Mutating a helical minibinder against a Nostocales peroxiredoxin

The target is a peroxiredoxin from Nostocales, a member of an enzyme family that reduces peroxides.

Target sequence: MPGEKVPELKVNILNGEDWKLSEDAFTNMKLIVFYRGLHCPLCKAYVGELDKKINEFAQLDIDIVAISGDSEEKAKLTKAKWNLQEIKIGYNHSVESMAKWGLYISEGAFPSEPSLFNEPGIFLIKSDKTLFFAGVNNAPFARPPLDDLISGIKYITTNDYPVRGTVEMSKYNMVEELITNT

Starting binder, 65 residues: SKEEERLRKIRNLKEYYEEMQKDFDEAEKYLEERGASDDEKAELKEDRKAFEKDYEAYLEELKSQ

Predicted complex (target, then binder):
């Protein structure tokens, strides 16, 4: 839920130390990009653009990590084949964690795919580890345009824009009252 | 049964092929709209060809079981 603490996240980092979100100290926000994996051509295009724009995000004090459920071997191929230079790549994201993050999960139909993999999800996390923005897709297309996201982050930080979408209906209304009124 | 599972795999694979072809089309559109280099566009076309070859090989393997 927006405004609440995000689930724990622990992944391996390609050419780096293992990473835990709870232990990561950052000053503004972290952008977490869950992509489908090496097999996804739209992810190649989107993560490739993200890699090229990493300095634009850094100027806003936004750290970025792109994460998949892929093995280390596939993460190495991703870096090489997608010509990724700057972006931090997380791998070995567990199916249990995908579910806790509210990602949609698909079954692979092809030998080169993992048997289960997440569909896209983009999360902007505040330094207190609360969720500010979530974009969850059940398809690789129609992800947030990165220039719009950059502009939105500028607006958020410049104007101290409040988190939105904080109402949980089960807490807001009694279930019996909702059923009765319909 | 093994035969029902094999036929289900073939059907799923054909549906997946159609989805992947649409994904490649969208990726080409994405690269064009972002002004990607000719090398990037050519790499995507090679990725599609490799996928198509892998699909045909796997489809034939499933049919021969």
């Amino acid at each position: 839920m927006p405004g609440e603490k995000v689930p724990e996240l622990k992944v391996n980092i390609l050419n780096g130390e293992d990473w835990k979100l709870s232990e990561d100290a950052f000053t503004n926000m972290k952008l977490i990009v869950f992509y489908r994996g090496l097999h996804c051509p739209l992810c190649k295009a989107y993560v490739g653009e993200l890699d090229k724009k990493i300095n634009e995000f850094a100027q806003l004090d936004i750290d970025i990590v792109a994460i998949s459920g892929d093995s280390e071997e596939k993460a190495k191929l991703t870096k090489a084949k997608w010509n990724l230079q700057e972006i931090k790549i997380g791998y070995n994201h567990s199916v249990e964690s995908m579910a806790k993050w509210g990602l949609y999960i698909s079954e692979g139909a092809f030998p080169s795919e993992p048997s289960l993999f997440n569909e896209p999800g983009i999360f902007l996390i505040k330094s207190d580890k609360t969720l500010f923005f979530a974009g969850v897709n059940n398809a690789p297309f129609a992800r947030p345009p990165l220039d719009d996201l950059i502009s939105g982050i500028k607006y958020i930080t410049t104007n101290d824009y409040p988190v939105r979408g904080t109402v949980e209906m089960s807490k807001y209304n009694m279930v019996e009252e909702l059923i009765t009124n319909t | 049964s093994k035969e029902e599972e094999r036929l289900r795999k073939i059907r799923n694979l054909k549906e997946y092929y159609e989805e992947m072809q649409k994904d490649f089309d969208e990726a080409e559109k994405y690269l064009e709209e972002r002004g990607a280099s000719d090398d990037e566009k050519a790499e995507l076309k090679e990725d599609r060809k490799a996928f198509e070859k892998d699909y045909e090989a796997y489809l034939e393997e499933l049919k021969s079981q």

The site centres on a helical stretch of the target bearing Pro41, Leu42, Lys44, Ala45, Tyr46, Glu49 and Lys52. Loops add Arg36, Ala109, Phe110, Pro111, Glu113, Pro140 and Phe141. The binder meets this surface with two helices. All structures and outcomes here are computed, and none has been tested experimentally. Mutations always refer to the binder, and each trial is compared with the working design, the best so far.

Trial 1. Leu31Glu + Glu43Leu is expected to reduce affinity greatly. Before the change, Leu31 rests on target Ala45 and Glu43 forms a salt bridge with target Lys44. The variant has no reliable docked position. Putting a charge against a methyl group and removing a lysine's partner could each be costly. The starting binder remains the working design.

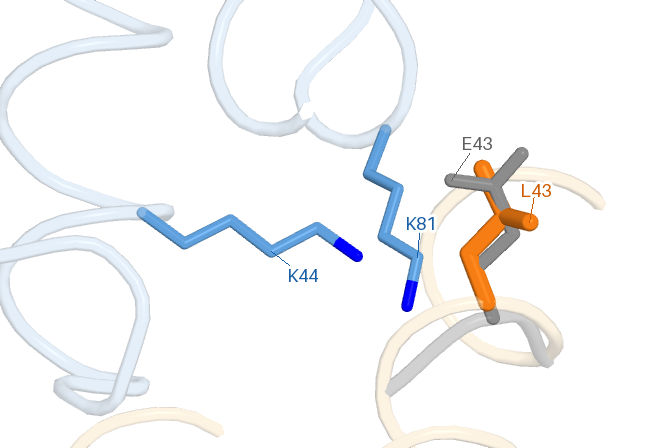
Glu43Leu overlaid on the earlier pose near target Lys44 and Lys81, with the old side chain gray, the new one orange and target residues blue. Only one of the repeated predictions is pictured each time, with dashes for its possible hydrogen bonds; some don't hold up in repeat predictions, and the text doesn't count them.

Trial 2. Glu18Pro + Arg34Ile comes out ahead in the prediction. Position 18, in helix 1, has no steady target contact either way. Ile34 still lies against target Glu49 but lacks the arginine's salt bridge. Binder Met20 gains target Phe110, while Asp54 loses it and Tyr16 loses target Glu113. These contacts do not explain the gain, especially as proline usually strains a helix. Both mutations are kept.

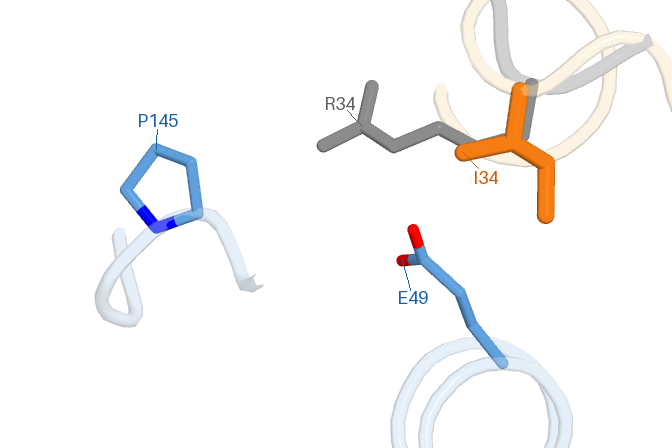
Arg34Ile with target Glu49 and Pro145.

Trial 3. With Glu26Asp + Glu43Ile, predicted binding is much weaker. Glu26 had lain against target Leu42 and Glu43 had paired with target Lys44, but now no dependable complex emerges. Aspartate may be too short to reach the leucine, and isoleucine offers the lysine no polar partner. The pair is dropped.

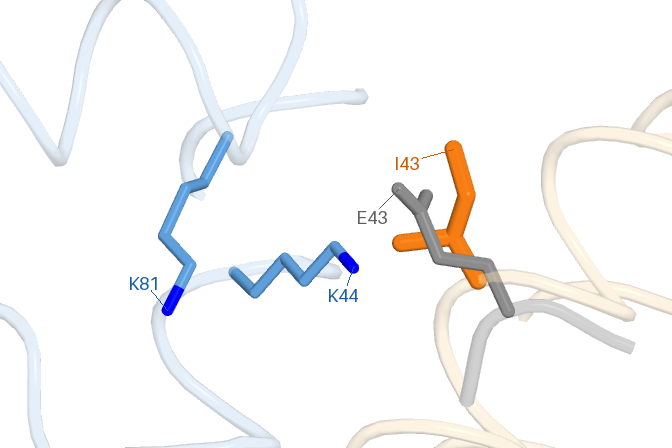
Glu43Ile with target Lys44 and Lys81.

Trial 4. Phe24Ser + Tyr55Trp underperforms badly in silico and is discarded. In the working design, Phe24 covers target Pro41 and Tyr55 contacts target Phe110. The variant's placement is uncertain. Serine gives up a broad nonpolar face and tryptophan may crowd its surroundings, so either could be responsible.

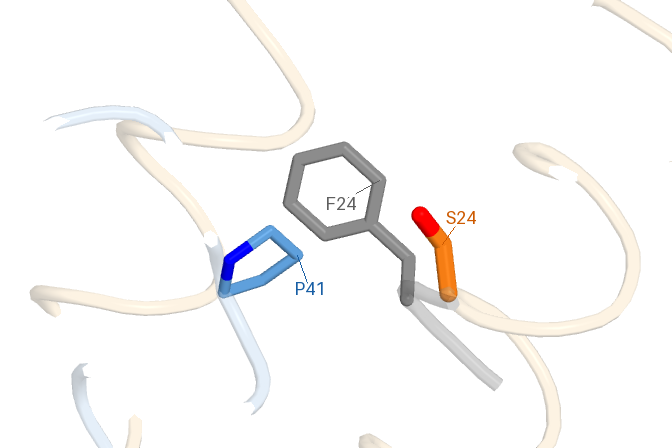
Phe24Ser overlaid on the earlier pose beside target Pro41.

Trial 5. Asn12Leu + Glu43Ser is expected to enhance affinity. Leu12, like the asparagine, only grazes target Ala109. Ser43 replaces the salt bridge to target Lys44 with a hydrogen bond, and binder Leu44 gains contact with target Pro41. Position 43 can therefore do without a charge. Trials 1 and 3 suggest it may need polarity, although each also changed another residue. Both mutations join the working design.

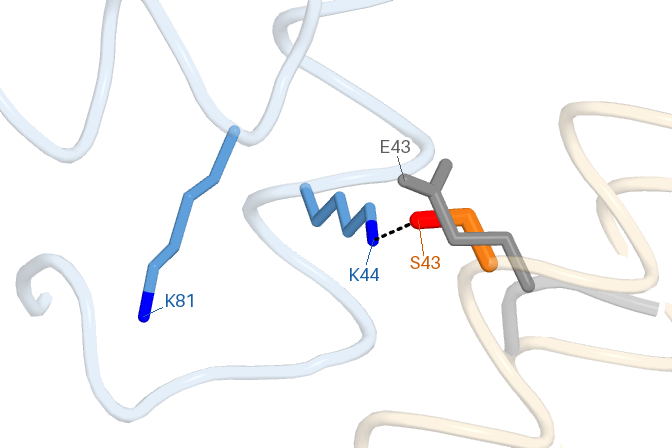
Glu43Ser with target Lys44 and Lys81.

Trial 6. Tyr16Asn + Ile34Arg leaves predicted binding about the same. Asn16 keeps the tyrosine's contacts with target Ala109 and Phe110, Arg34 restores the salt bridge to target Glu49, and binder Leu12 settles against Ala109. Either the changes are both minor or they offset each other. The working design stands.

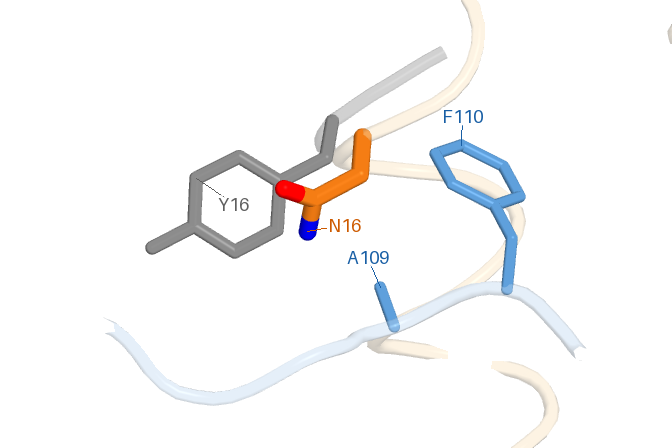
Tyr16Asn with target Ala109 and Phe110.

Trial 7. Leu31Tyr + Asp54Ile is predicted to be harmless, with no real gain. Tyr31 sits on target Ala45 as leucine did, so there appears to be room for a ring. Ile54, in helix 2, presses on target Pro111, which aspartate only brushed, but binder Leu44 loses target Pro41. Neither mutation is adopted.

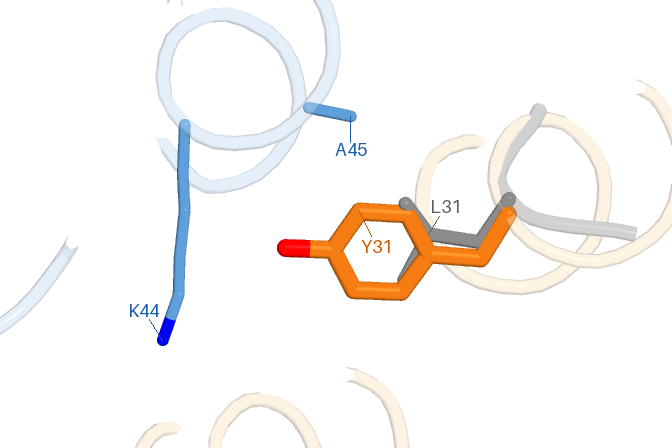
Leu31Tyr with target Lys44 and Ala45.

Trial 8. Tyr30Gln comes out behind in the prediction. The tyrosine in helix 1 spans target Ala45, Tyr46 and Glu49 and hydrogen-bonds to that glutamate, whereas glutamine only skims target Leu42 and Ala45. New contacts elsewhere, including a salt bridge from binder Asp47 to target Lys81, do not compensate. This single mutation suggests that the ring and its hydroxyl anchor the binder on the target helix. Tyr30 stays.

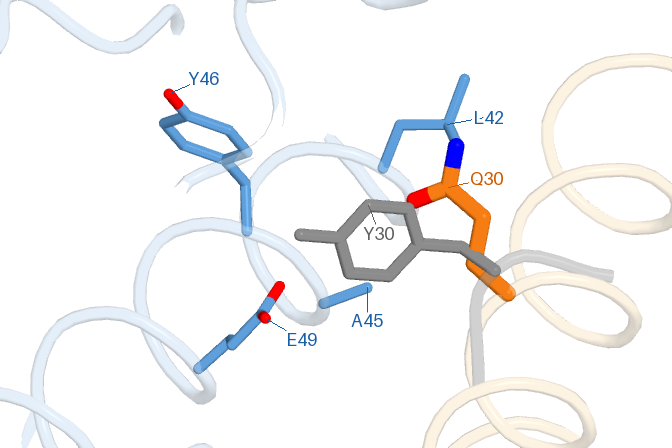
Tyr30Gln with target Leu42, Ala45, Tyr46 and Glu49.

Trial 9. Leu44Ile + Asp54Ile performs about as well as the working design in silico. Binder Ile44 keeps target Pro41 and adds target Lys44, while Ile54 again meets target Pro111. As in trial 7, extra nonpolar contact from helix 2 brings no net benefit, and the pair is set aside.

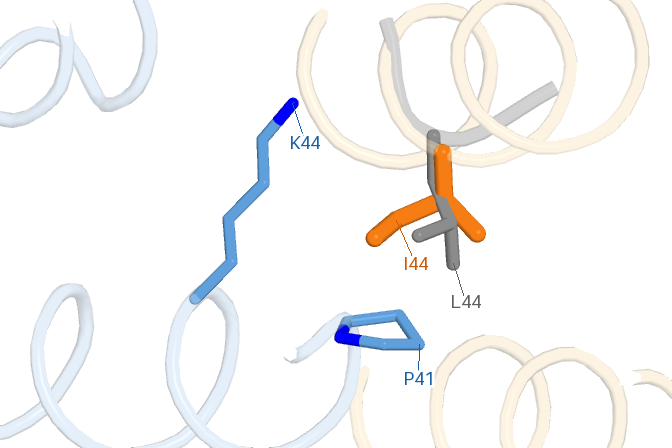
Leu44Ile with target Pro41 and Lys44.

Trial 10. Tyr58Leu is predicted to be harmful. Both side chains reach target Pro111 from helix 2, so no lost contact accounts for the result. Aromatic rings stack well on proline, and leucine may provide a poorer surface. Tyr58 is retained.

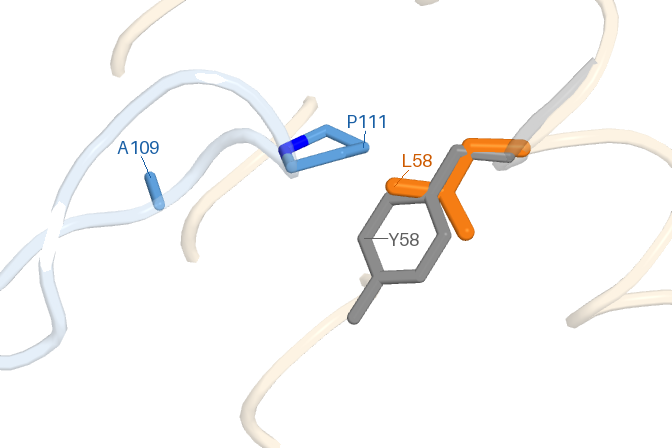
Tyr58Leu with target Ala109 and Pro111.

Trial 11. For Leu13Ala, predicted binding is stronger. Leucine in helix 1 had pressed on target Phe110, while alanine only lightly touches Ala109 and Phe110. Binder Leu44 also loses target Pro41. Less contact does not itself explain the gain, but a small side chain may let the target loop sit more comfortably, and alanine favors a helix. Ala13 is carried forward.

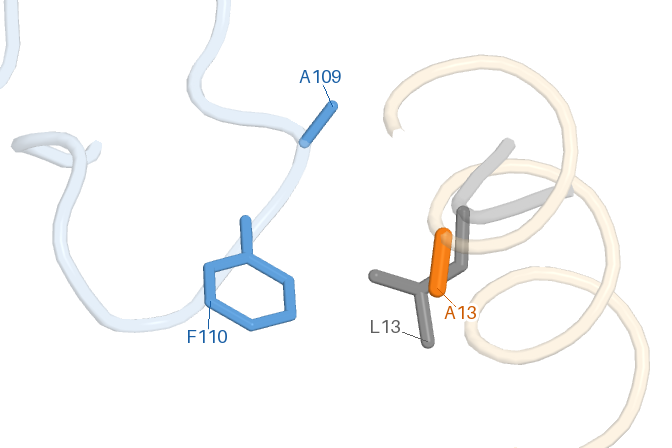
Leu13Ala with target Ala109 and Phe110.

Trial 12. Lys22Phe + Glu40Asp outperforms the working design in silico. Lys22 had no lasting target contact, but Phe22 reaches target Phe141. Asp40 preserves the salt bridge to target Lys52 with a shorter side chain, and binder Asp23 gains target Leu42. The new aromatic pairing is a plausible cause, though it is not tested alone. Both mutations are kept.

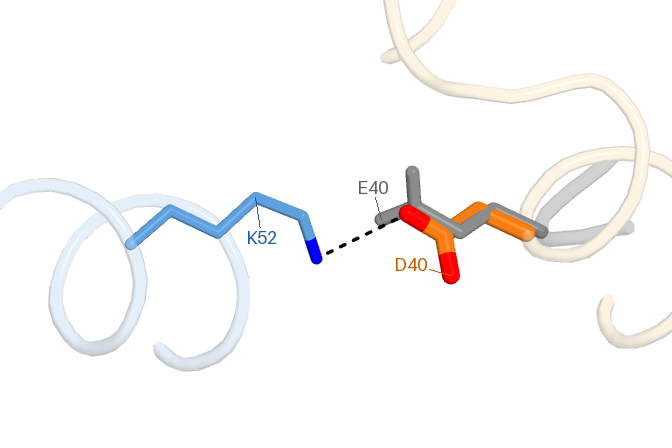
Glu40Asp with target Lys52.

Trial 13. Glu19Asp + Tyr30Phe is expected to reduce affinity. Asp19 loses the glutamate's faint contact with target Arg36. Phe30 still covers target Ala45, Tyr46 and Glu49, but has no hydroxyl to bond with Glu49. Alongside trial 8, this suggests that the hydrogen bond matters, although position 19 may share the cost. The pair is rejected.

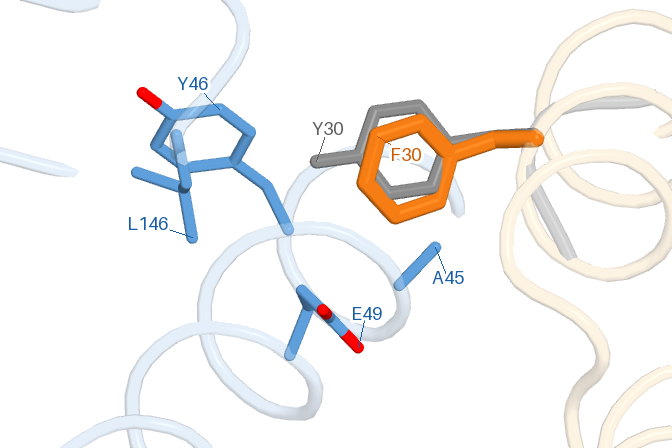
Tyr30Phe with target Ala45, Tyr46, Glu49 and Leu146.

Trial 14. Leu12Asn + Ala13Leu, which restores two starting residues, comes out behind in the prediction. Asn12 loses the light touch on target Ala109, and Leu13 presses on target Phe110 again. Binder Met20 gains Phe110 and Leu44 gains target Pro41. However, Tyr58 loses Phe110, and Tyr16 loses the packing and hydrogen bond it had regained with target Glu113. In keeping with trial 11, bulk at position 13 may disturb how other residues meet the loop. Leu12 and Ala13 remain.

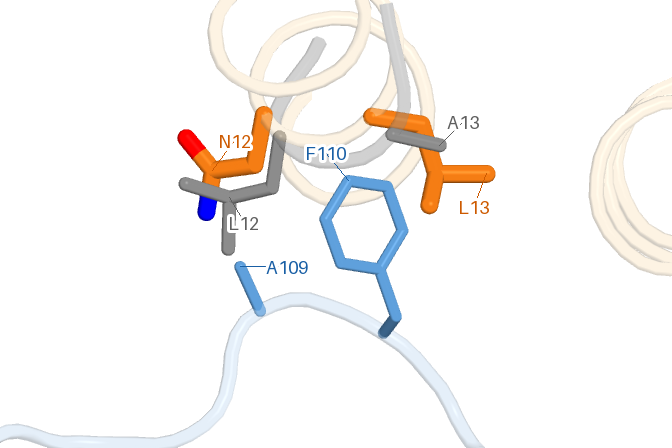
Ala13Leu and Leu12Asn with target Ala109 and Phe110.

Trial 15. Ala27Val + Tyr58Thr is predicted to be very harmful. Val27 still contacts target Pro41 and Leu42, and Thr58 still meets target Phe110 and Pro111. Elsewhere, binder Tyr30 loses its packing on target Glu49, Leu31 leaves target Ala45, and Tyr16 loses its hydrogen bond to target Glu113. Valine may wedge helix 1 away from the target, while threonine removes the ring that trial 10 favored. Neither is kept.

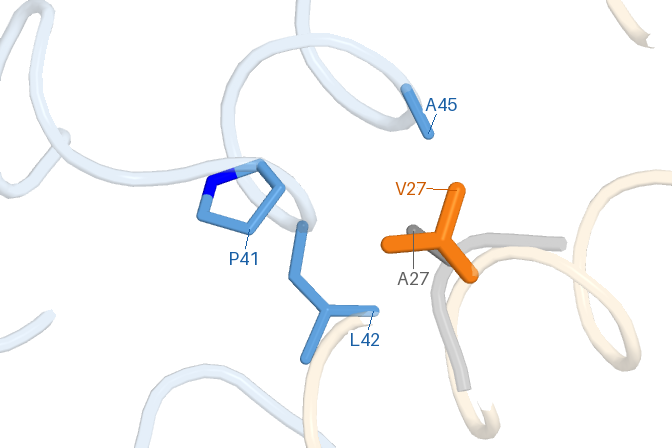
Ala27Val with target Pro41, Leu42 and Ala45.

Trial 16. Tyr16Ser + Asp23Glu underperforms in silico. Ser16 keeps target Phe110 but loses both packing and hydrogen bonding to target Glu113. Glu23 trades target Leu42 for Pro140 and a salt bridge to target Arg36. Binder Leu12 and Leu44 gain contacts, while Tyr58 loses Phe110. Losing Glu113 may outweigh the new salt bridge, which would fit trial 6, where Tyr16 had no such contact to lose. The working design is unchanged.

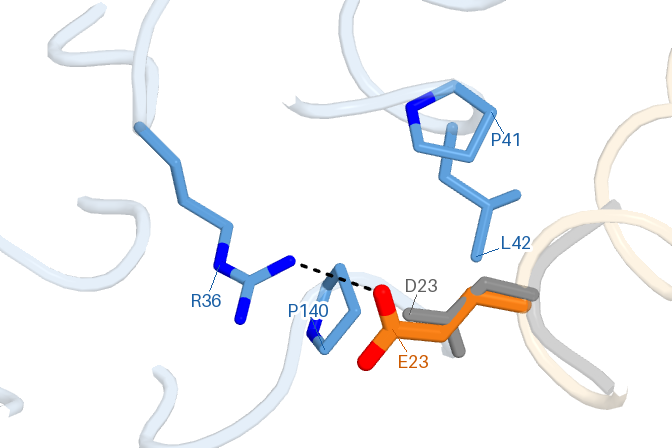
Asp23Glu with target Arg36, Pro41, Leu42 and Pro140.

The best design is the one from trial 12, carrying Asn12Leu + Leu13Ala + Glu18Pro + Lys22Phe + Arg34Ile + Glu40Asp + Glu43Ser. Its interface is confidently modelled, and its predicted binding is much stronger than that of the starting binder.

Final sequence: SKEEERLRKIRLAKEYYPEMQFDFDEAEKYLEEIGASDDDKASLKEDRKAFEKDYEAYLEELKSQ

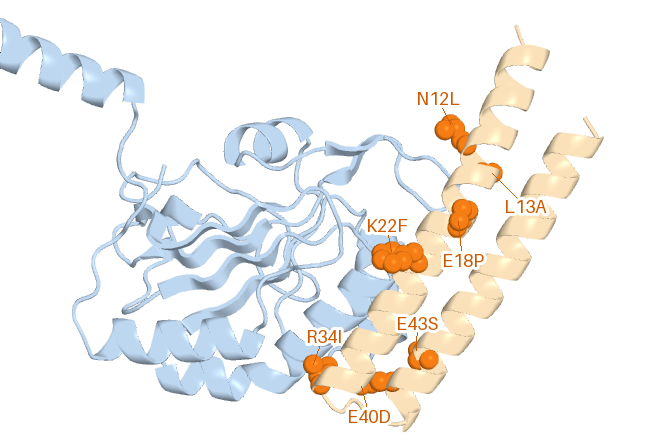
The final complex, with the target pale blue, the binder pale orange and side chains that differ from the start as orange spheres.

Against this target, the predictions favor nonpolar packing edged by polar contacts. On binder helix 1, Tyr30 supplies a ring for target Ala45 and Tyr46 and a hydroxyl for Glu49. Binder Met20, Phe24 and a small Ala27 surround target Pro41, while Asp23 and Glu26 flank target Leu42. Leucine or tyrosine at binder position 31 covers target Ala45, and Phe22 reaches target Phe141.

Around target Phe110, they favor the binder's aromatic Tyr16, Phe51, Tyr55 and Tyr58, with a small residue at position 13. Tyr16 also bonds to target Glu113, and Tyr58 covers target Pro111. Polar groups on helix 2 suit the target's lysines, with Asp40 facing Lys52 and Ser43 and Asp47 facing Lys44.

The clearest things to avoid in the binder are Gln30, Leu58 and Leu13, each disfavored in a single-mutation comparison. Paired mutations also warn, less certainly, against a nonpolar residue at 43, a charge at 31, more bulk at 27 or 55, shorter side chains at 24 or 26, and loss of the Tyr30 hydroxyl. An added contact or salt bridge is not enough on its own to make predicted binding stronger.